Minibinder design against a bacterial adenylate cyclase

The target was a bacterial adenylate cyclase, possibly a single domain of the enzyme.

Target sequence: MKFLVVDDEKDVEMLFRQKFRKEIRSGAVELEFAFSGQEALDILENTQPPEVMYIFSDINMPGMTGLQLLEKVKEKFPEIQVSMISAYGDTENHDKAMSSGAKEFFIKPIDFNTLRNEVEQMLKEQT

Starting binder, 84 residues: SEEDYDRSDEAEEEVRKFLKEKVKEIEAKKKDDKKLVKKYYEEAKKLIAKELKGVDPKLKQVATRRLLSIVAVRFFLAIEKINQ

Backbone model:
């Protein structure tokens, strides 16, 4: 299963690859990274159909925000699930994300045990 | 390296054990003791440095930032609980 992680902080790539290294090595998970909302859309539009099944996106990014990305993804790629990642106490963006069809809402610093459980559920549902 | 990733995961386990103990002590004060919280934050910094000794410098930087953020959030939540 292919996941797209969207965050303008480049250190996030190392962190996700560390935390999912066993799943990547087994071939159960493939991670792709975008460092802006526009880069994420370019990746999704570059394939027919998109191989990406799930997006984890930060909300607070320069240019296209994660909420704008969520809206565009739900319009163009409704089969792709999108979860948002935000700073602590961001209740306004939580409500906007959920009302716009986000699957989940995660608070930084990310609890990767919780995130891994979501990934495992997605892998089970695919079969 | 895989060994450095394993050590980083082990460091997180040690920080979470430390937090479980220190959050209980903060909550037992029944009021916001900023001096105690600052002391425990400095202890967390020392623990993280010890656990990540010899790890690749880039991974150490990223892991240290993350672990300190976990500590800060947990202490903040402990203080909020006292004020309820």
């Amino acid at each position: 299963m292919k996941f797209l992680v969207v965050d303008d902080e480049k250190d996030v790539e190392m962190l996700f690859r560390q935390k999912f290294r066993k799943e990547i090595r087994s071939g159960a998970v493939e991670l792709e990274f975008a460092f802006s909302g526009q880069e994420a859309l370019d990746i999704l539009e570059n394939t027919q159909p998109p191989e990406v099944m799930y997006i984890f996106s930060d909300i607070n990014m320069p240019g296209m925000t994660g909420l704008q990305l969520l809206e565009k993804v739900k319009e163009k790629f409704p089969e792709i699930q999108v979860s948002m990642i935000s700073a602590y106490g961001d209740t306004e963006n939580h409500d906007k994300a959920m009302s716009s069809g986000a699957k989940e809402f995660f608070i930084k610093p990310i609890d990767f045990n919780t995130l891994r459980n979501e990934v495992e559920q997605m892998l089970k549902e695919q079969t | 390296s895989e060994e450095d990733y394993d050590r980083s995961d082990e460091a997180e386990e040690e920080v979470r054990k430390f937090l479980k103990e220190k959050v209980k002590e903060i909550e037992a004060k029944k009021k916001d003791d900023k001096k105690l919280v600052k002391k425990y934050y400095e202890e967390a910094k020392k623990l993280i440095a010890k656990e990540l000794k010899g790890v690749d410098p880039k991974l150490k930087q990223v892991a240290t930032r993350r672990l300190l953020s976990i500590v800060a959030v947990r202490f903040f939540l402990a203080i909020e609980k006292i004020n309820q």

The target's site comprised Asp11, Met14, Leu15, Gln18, Lys19, Arg21, Arg25 and Phe112 in helices, and Tyr88, Pro109 and Ile110 in loops. The binder met it with helix 1 (positions 2 to 12) and helix 3 (positions 58 to 80). Each step mutated the working design, meaning the best binder so far, and was compared with it. All structures and binding effects were computed, and only experiments could confirm them.

Step 1. Binder aspartate 9 was changed to glutamine. The aspartate had hydrogen-bonded to the target's Gln18 and formed salt bridges with Lys19 and Arg21. Predicted binding was sharply reduced, and the mutation was dropped. No reliable bound arrangement emerged. Glutamine can hydrogen-bond but is longer and neutral, which suggested that this basic patch needed a short acidic partner.

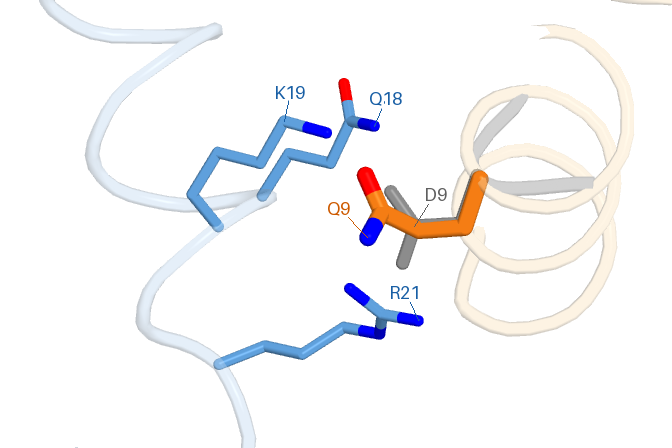
Aspartate 9 to glutamine, overlaid on the earlier pose near target Gln18, Lys19 and Arg21, with the old side chain gray, the new one orange and target residues blue. Dashes in these pictures mark polar contacts in a single prediction; a bond that most other predictions lack is treated as absent in the text.

Step 2. Glutamate 2 to methionine was paired with valine 73 to alanine. The glutamate had bridged to target Arg21 and Arg25, and the valine had rested against Pro109. The calculation strongly disfavored the pair, which was discarded. The binder could not be placed with confidence. Lost charge pairing, reduced nonpolar contact or both may have been responsible.

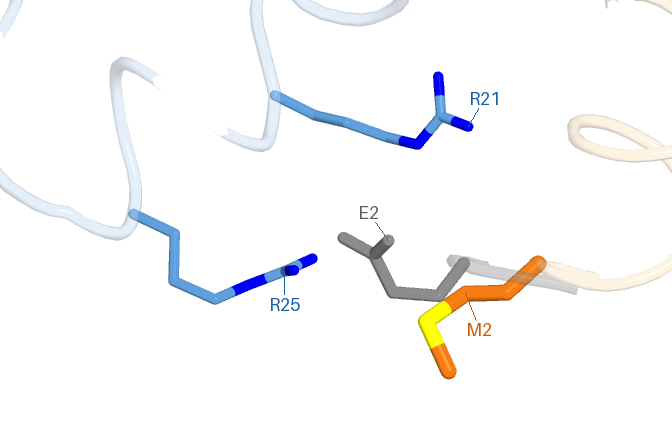
Glutamate 2 to methionine, with target Arg21 and Arg25.

Step 3. Arginine 66 was mutated to tyrosine. The arginine had lain against target Leu15 and Phe112 and hydrogen-bonded to the Ile110 backbone, with its positive charge close to Lys19. Predicted affinity was much higher, and this became the working design. Tyr66 kept the packing and the hydrogen bond and also reached Pro109. A neutral ring probably suited this nonpolar patch better while relieving repulsion from the lysine.

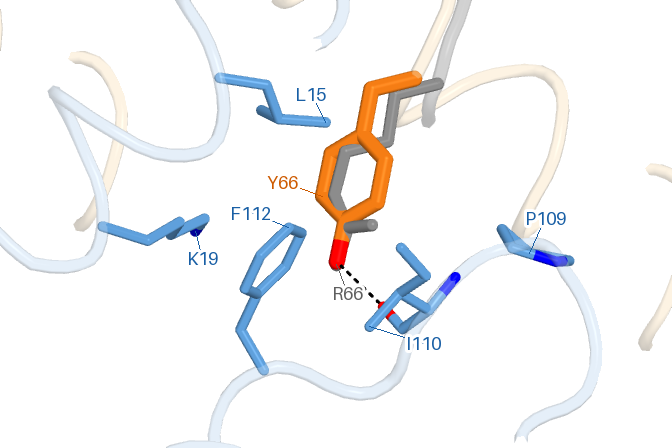
Arginine 66 to tyrosine, with target Leu15, Lys19, Pro109, Ile110 and Phe112.

Step 4. Aspartate 9 to serine was combined with glutamate 80 to arginine. The aspartate had engaged target Gln18, Lys19 and Arg21, whereas the glutamate now only grazed Tyr88. Predicted binding fell steeply, so neither mutation was kept. The model found no convincing pose. Losing the aspartate's charge could have been enough, as step 1 suggested, though the arginine's effect was not separated.

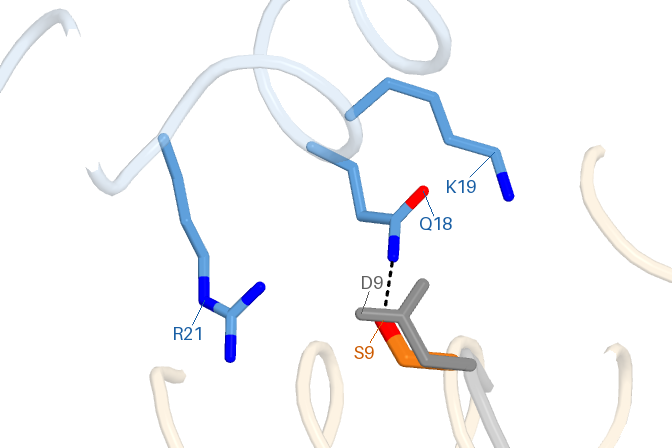
Aspartate 9 to serine, with target Gln18, Lys19 and Arg21.

Step 5. This step changed tyrosine 66 to tryptophan and isoleucine 70 to methionine. The tyrosine had contacted target Leu15, Pro109, Phe112 and the Ile110 backbone, and the isoleucine had touched Pro109. Predicted binding was essentially unchanged, and the working design stood. Trp66 traded Pro109 for Lys19 but kept the other contacts, Met70 scarcely reached Pro109, and binder Arg16 gained a salt bridge to target Asp111. Another large ring able to donate a hydrogen bond seemed acceptable at 66.

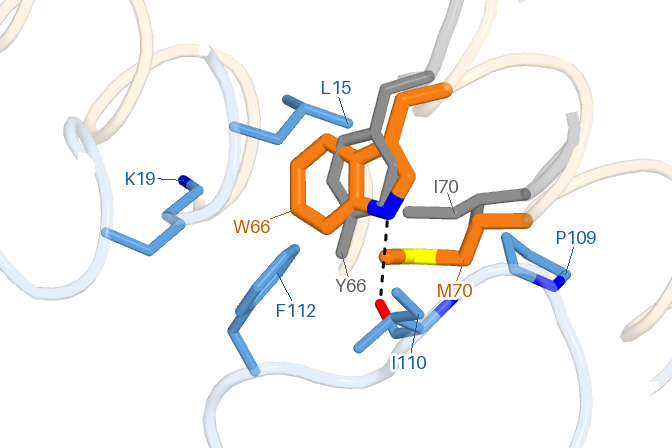
Tyrosine 66 to tryptophan and isoleucine 70 to methionine, with target Leu15, Lys19, Pro109, Ile110 and Phe112.

Step 6. Phenylalanine 76 to lysine came with leucine 77 to valine. Both original residues had packed against target Tyr88. Predicted binding was improved, and both mutations were carried forward. The replacements still touched Tyr88, which now also contacted binder Val73 and both packed against and hydrogen-bonded to binder Glu80. Reduced bulk may have let the helix settle around the ring, but neither mutation was tested alone.

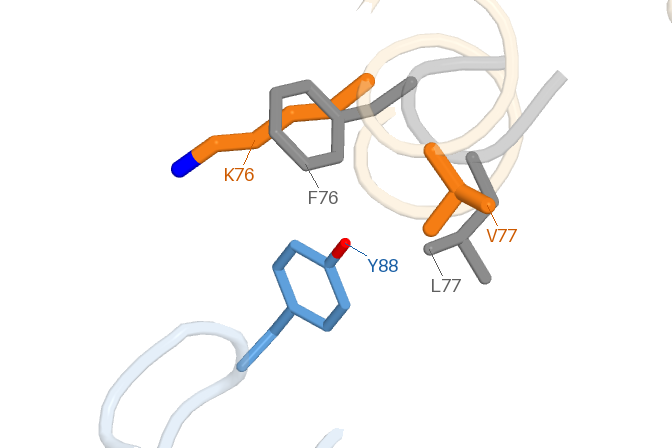
Phenylalanine 76 to lysine and leucine 77 to valine, with target Tyr88.

Step 7. The mutations were leucine 59 to glutamine and isoleucine 70 to leucine, at positions touching target Met14 and Pro109, respectively. Predicted affinity stayed about level, and the pair was not adopted. Both contacts survived, Gln59 hydrogen-bonded to target Gln18, and binder Val62 reached Leu15. Binder Ser8 lost its own bond to Gln18, so gains and losses may have canceled.

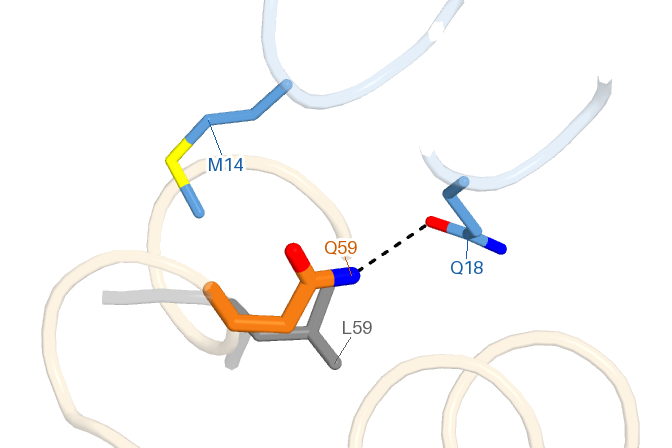
Leucine 59 to glutamine, with target Met14 and Gln18.

Step 8. Binder glutamate 12, which had formed a salt bridge with target Lys19, was changed to arginine. The reversal was predicted to diminish binding greatly and was rejected. Arg12 made only glancing contact with target Lys108. Binder Ser8 lost its bond to Gln18, and binder Arg65 lost a salt bridge to target Glu9. A positive side chain was probably a poor replacement for the lysine's acidic partner.

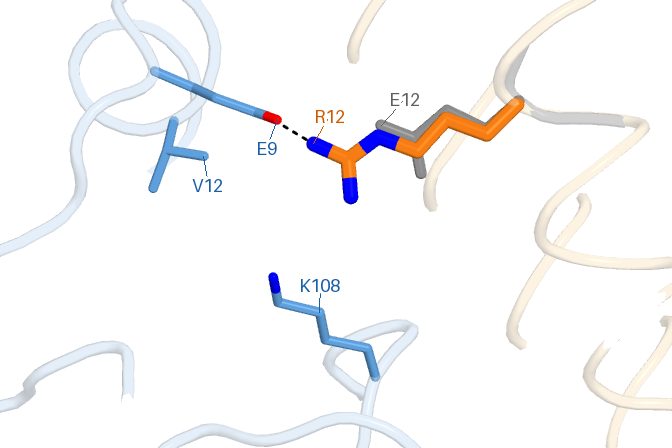
Glutamate 12 to arginine, with the old binder overlaid on the new pose near target Glu9, Val12 and Lys108.

Step 9. Glutamate 2 to isoleucine accompanied glutamate 12 to phenylalanine. The first had paired with target Arg21 and Arg25, the second with Lys19. Predicted affinity was lower, and the working design was retained. The binder shifted, with Ile2 just brushing target Lys22 and Phe12 lying against Leu15, Lys19, Pro109 and Phe112. Binder Tyr5 and Asp9 reached target Arg116 and Ser8 bonded to Lys19, but the Asp6 bridge to Arg21 and the Ser8 and Asp9 bonds to Gln18 disappeared. The new contacts apparently did not make up for the original polar network.

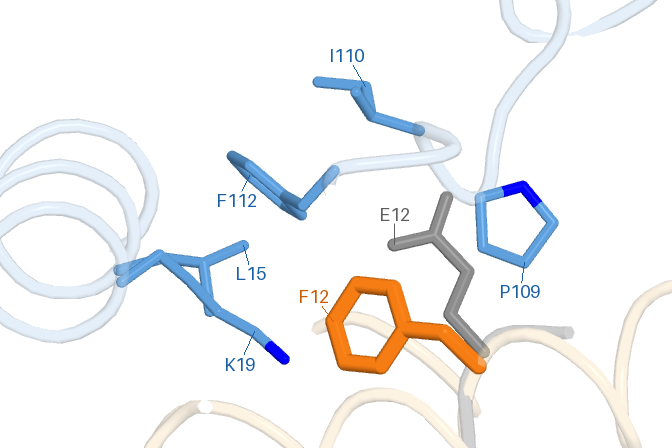
Glutamate 12 to phenylalanine, with the old binder overlaid on the new pose near target Leu15, Lys19, Pro109, Ile110 and Phe112.

Step 10. Glutamate 2 to aspartate was tried with tyrosine 66 to histidine. The glutamate had bridged to target Arg21 and Arg25, while the tyrosine had contacted Leu15, Pro109, Phe112 and the Ile110 backbone. The calculation disfavored this variant, and it was set aside. Asp2 reached only Arg25, and His66 lost Pro109 and the backbone hydrogen bond, although binder Val62 gained Leu15. Shorter reach at either position could have explained the decline.

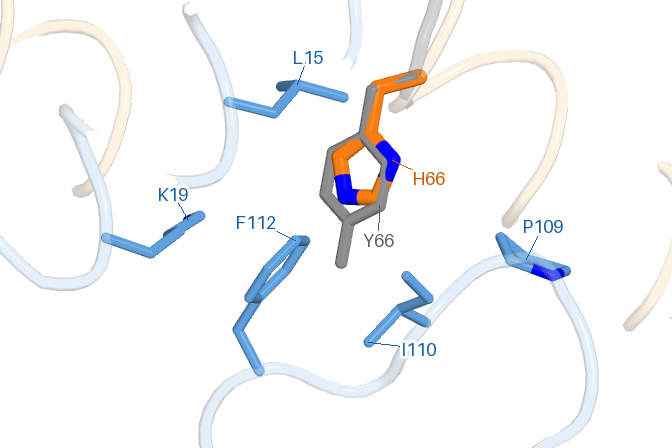
Tyrosine 66 to histidine, with target Leu15, Lys19, Pro109, Ile110 and Phe112.

Step 11. This variant carried valine 62 to histidine and serine 69 to tryptophan. The valine had sat against target Asp11 and Met14, and the serine had lightly touched Pro109. Predicted binding was greatly reduced, and both were discarded. His62 kept the valine's partners and Trp69 contacted Lys108 and Pro109, but binder Lys58 and Leu59 lost Met14, and Arg65 lost target Glu9. The added bulk may have pushed helix 3 out of position.

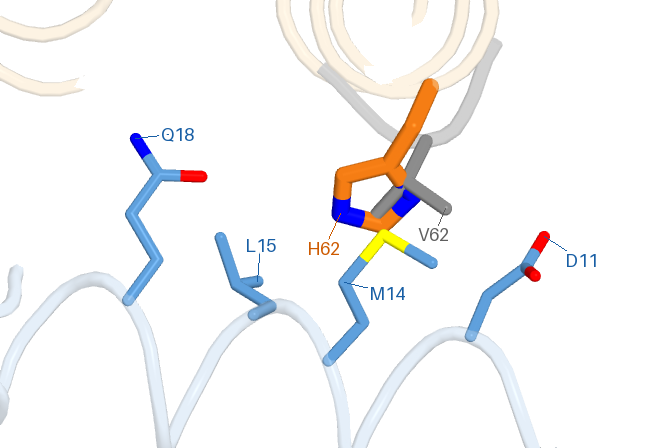
Valine 62 to histidine, with target Asp11, Met14, Leu15 and Gln18.

Step 12. Serine 69, at the edge of contact with target Pro109, was mutated to arginine. Predicted affinity was far lower, so the serine stayed. No dependable complex was obtained. The serine's slight contact did not explain this, but crowding or repulsion from nearby target Lys108 was plausible.

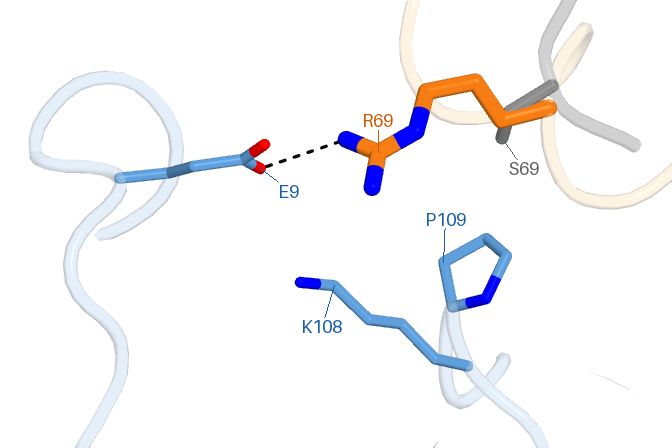
Serine 69 to arginine, with target Glu9, Lys108 and Pro109.

Step 13. Tyrosine 5 to aspartate was combined with serine 8 to alanine. The tyrosine had packed against target Gln18 and Arg21, and the serine had hydrogen-bonded to Gln18. The pair was predicted to boost binding and entered the working design. Asp5 kept both contacts and added a backbone hydrogen bond to Gln18, which Ala8 hardly touched. Binder Val62 gained Leu15, and Tyr66 gained Lys19. A smaller, acidic residue may have allowed a closer approach to the basic patch, though the alanine could also have contributed.

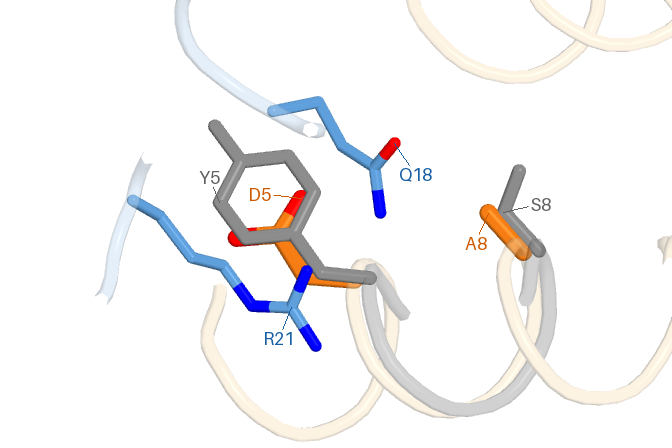
Tyrosine 5 to aspartate and serine 8 to alanine, with target Gln18 and Arg21.

Step 14. Aspartate 5 to tyrosine was paired with isoleucine 70 to glutamate. The aspartate had contacted target Gln18 and Arg21, and the isoleucine Pro109. The calculation heavily disfavored the combination, which was not kept. Both positions retained their packing partners, but the backbone bond to Gln18 and binder Tyr66's contact with Lys19 were lost. Besides undoing part of step 13, the variant put a charge against nonpolar Pro109, a likely further cost.

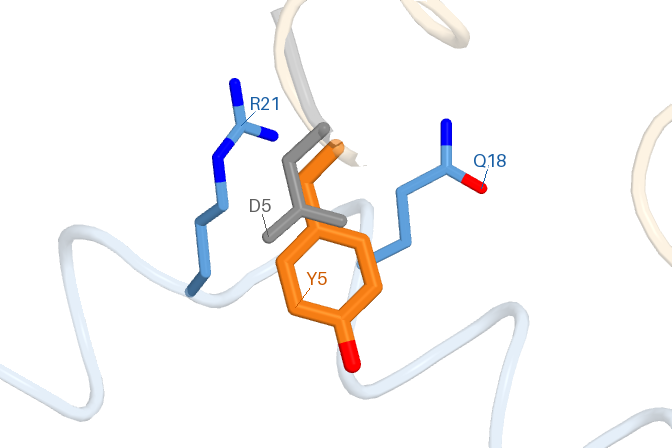
Aspartate 5 to tyrosine, with target Gln18 and Arg21.

Step 15. The mutations were aspartate 9 to proline and glutamate 12 to leucine. The aspartate had engaged target Gln18 and Arg21, and the glutamate Lys19. Predicted binding dropped sharply, leaving the working design in place. The binder's position became uncertain. Both salt bridges had been removed, and proline may also have distorted helix 1.

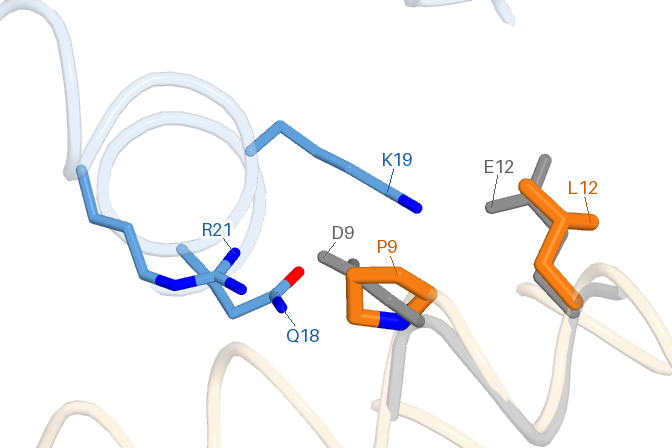
Aspartate 9 to proline and glutamate 12 to leucine, overlaid on the earlier pose near target Gln18, Lys19 and Arg21.

Step 16. Aspartate 9 to tyrosine came with tyrosine 66 to glutamine. The aspartate had contacted target Gln18 and Arg21, while the original tyrosine had touched Leu15, Lys19, Pro109, Phe112 and the Ile110 backbone. Much lower affinity was predicted, and the variant was dropped. No credible pose remained. Losing either the acid or the aromatic ring might have been sufficient.

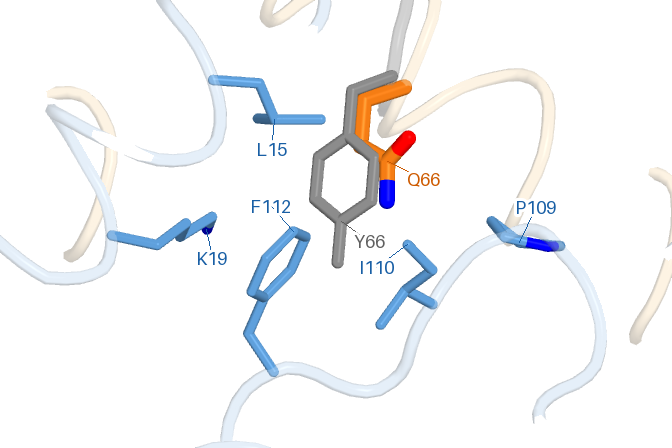
Tyrosine 66 to glutamine, with target Leu15, Lys19, Pro109, Ile110 and Phe112.

Step 17. Valine 62 to tyrosine was made alongside tyrosine 66 to valine. The valine had touched target Asp11, Met14 and Leu15, and the tyrosine had spanned Leu15, Lys19, Pro109, Ile110 and Phe112. The swap was predicted to diminish binding severely and was not adopted. Its placement could not be trusted. A ring may have been too large at 62, while valine at 66 could not supply the side-chain hydrogen bond.

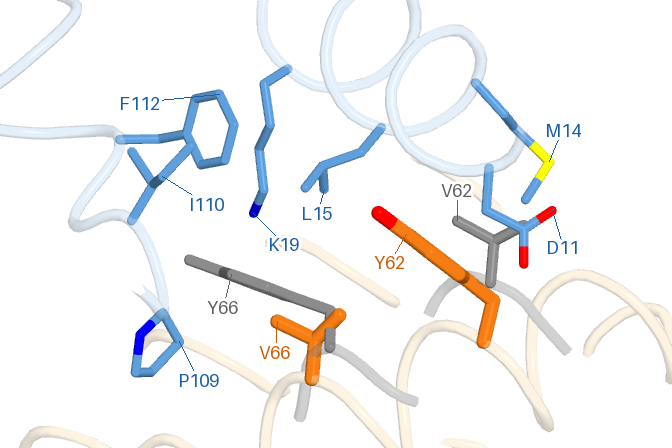
Valine 62 to tyrosine and tyrosine 66 to valine, with target Asp11, Met14, Leu15, Lys19, Pro109, Ile110 and Phe112.

Step 18. Aspartate 9 to glycine was combined with glutamate 80 to aspartate. The former had bonded to target Gln18 and Arg21, the latter to Tyr88. Predicted binding was much reduced, and neither mutation was retained. Gly9 and Asp80 only skimmed Gln18 and Tyr88, respectively, although binder Glu2 gained packing against Arg21. Both replacements seemed too short to preserve the polar contacts.

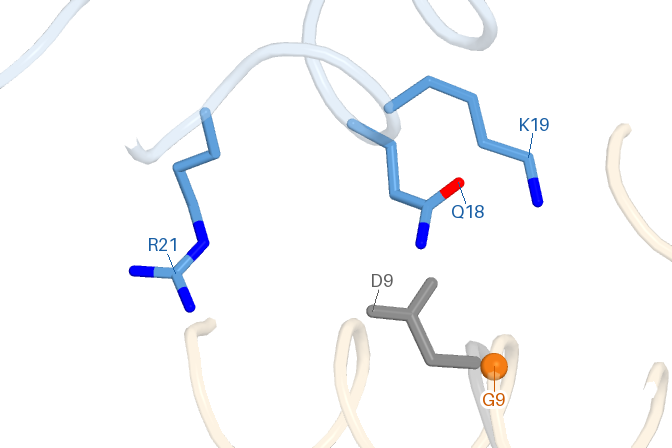
Aspartate 9 to glycine, with target Gln18, Lys19 and Arg21.

Step 19. Arginine 65, which had formed a salt bridge with target Asp11, was changed to aspartate. Predicted binding was about the same, and the arginine remained. Asp65 put a like charge near Asp11, while binder Gln61 gained a hydrogen bond to that residue. Either the new bond compensated or the salt bridge had contributed little.

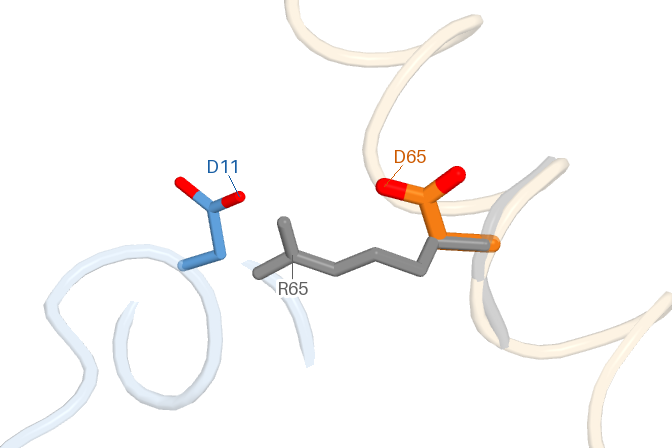
Arginine 65 to aspartate, with target Asp11.

The best design was the one from step 13. It carried tyrosine 5 to aspartate, serine 8 to alanine, arginine 66 to tyrosine, phenylalanine 76 to lysine and leucine 77 to valine. Its interface was modelled with confidence, and its predicted binding was greatly improved over the start.

Final sequence: SEEDDDRADEAEEEVRKFLKEKVKEIEAKKKDDKKLVKKYYEEAKKLIAKELKGVDPKLKQVATRYLLSIVAVRFKVAIEKINQ

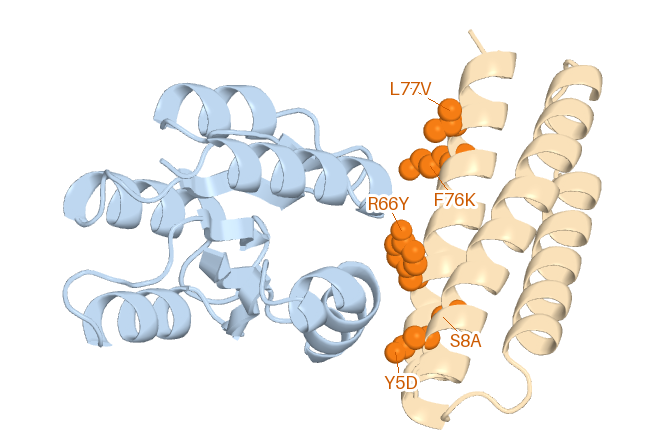
The final complex, with the target pale blue, the binder pale orange and side chains that differ from the start as orange spheres.

On helix 1, the predictions favored an acidic face toward the target's Gln18, Lys19, Arg21 and Arg25. Binder Asp9 and Glu12 had the clearest support, since single mutations at each greatly reduced predicted binding. Glu2 and Asp6 supplied further salt bridges, and Asp5 with Ala8 was favored as a pair.

On helix 3, the predictions favored a large aromatic hydrogen-bond donor at 66, covering target Leu15 and Phe112 and reaching the Ile110 backbone. Paired mutations suggested a compact nonpolar residue at 62 and a nonpolar one at 70. Around target Tyr88, the favored arrangement was Lys76 with Val77, flanked by Val73 and Glu80. Positions 59 and 65 appeared more tolerant. The calculations argued against removing or reversing the helix 1 charges, shrinking the ring at 66, or adding bulk at 62 or 69.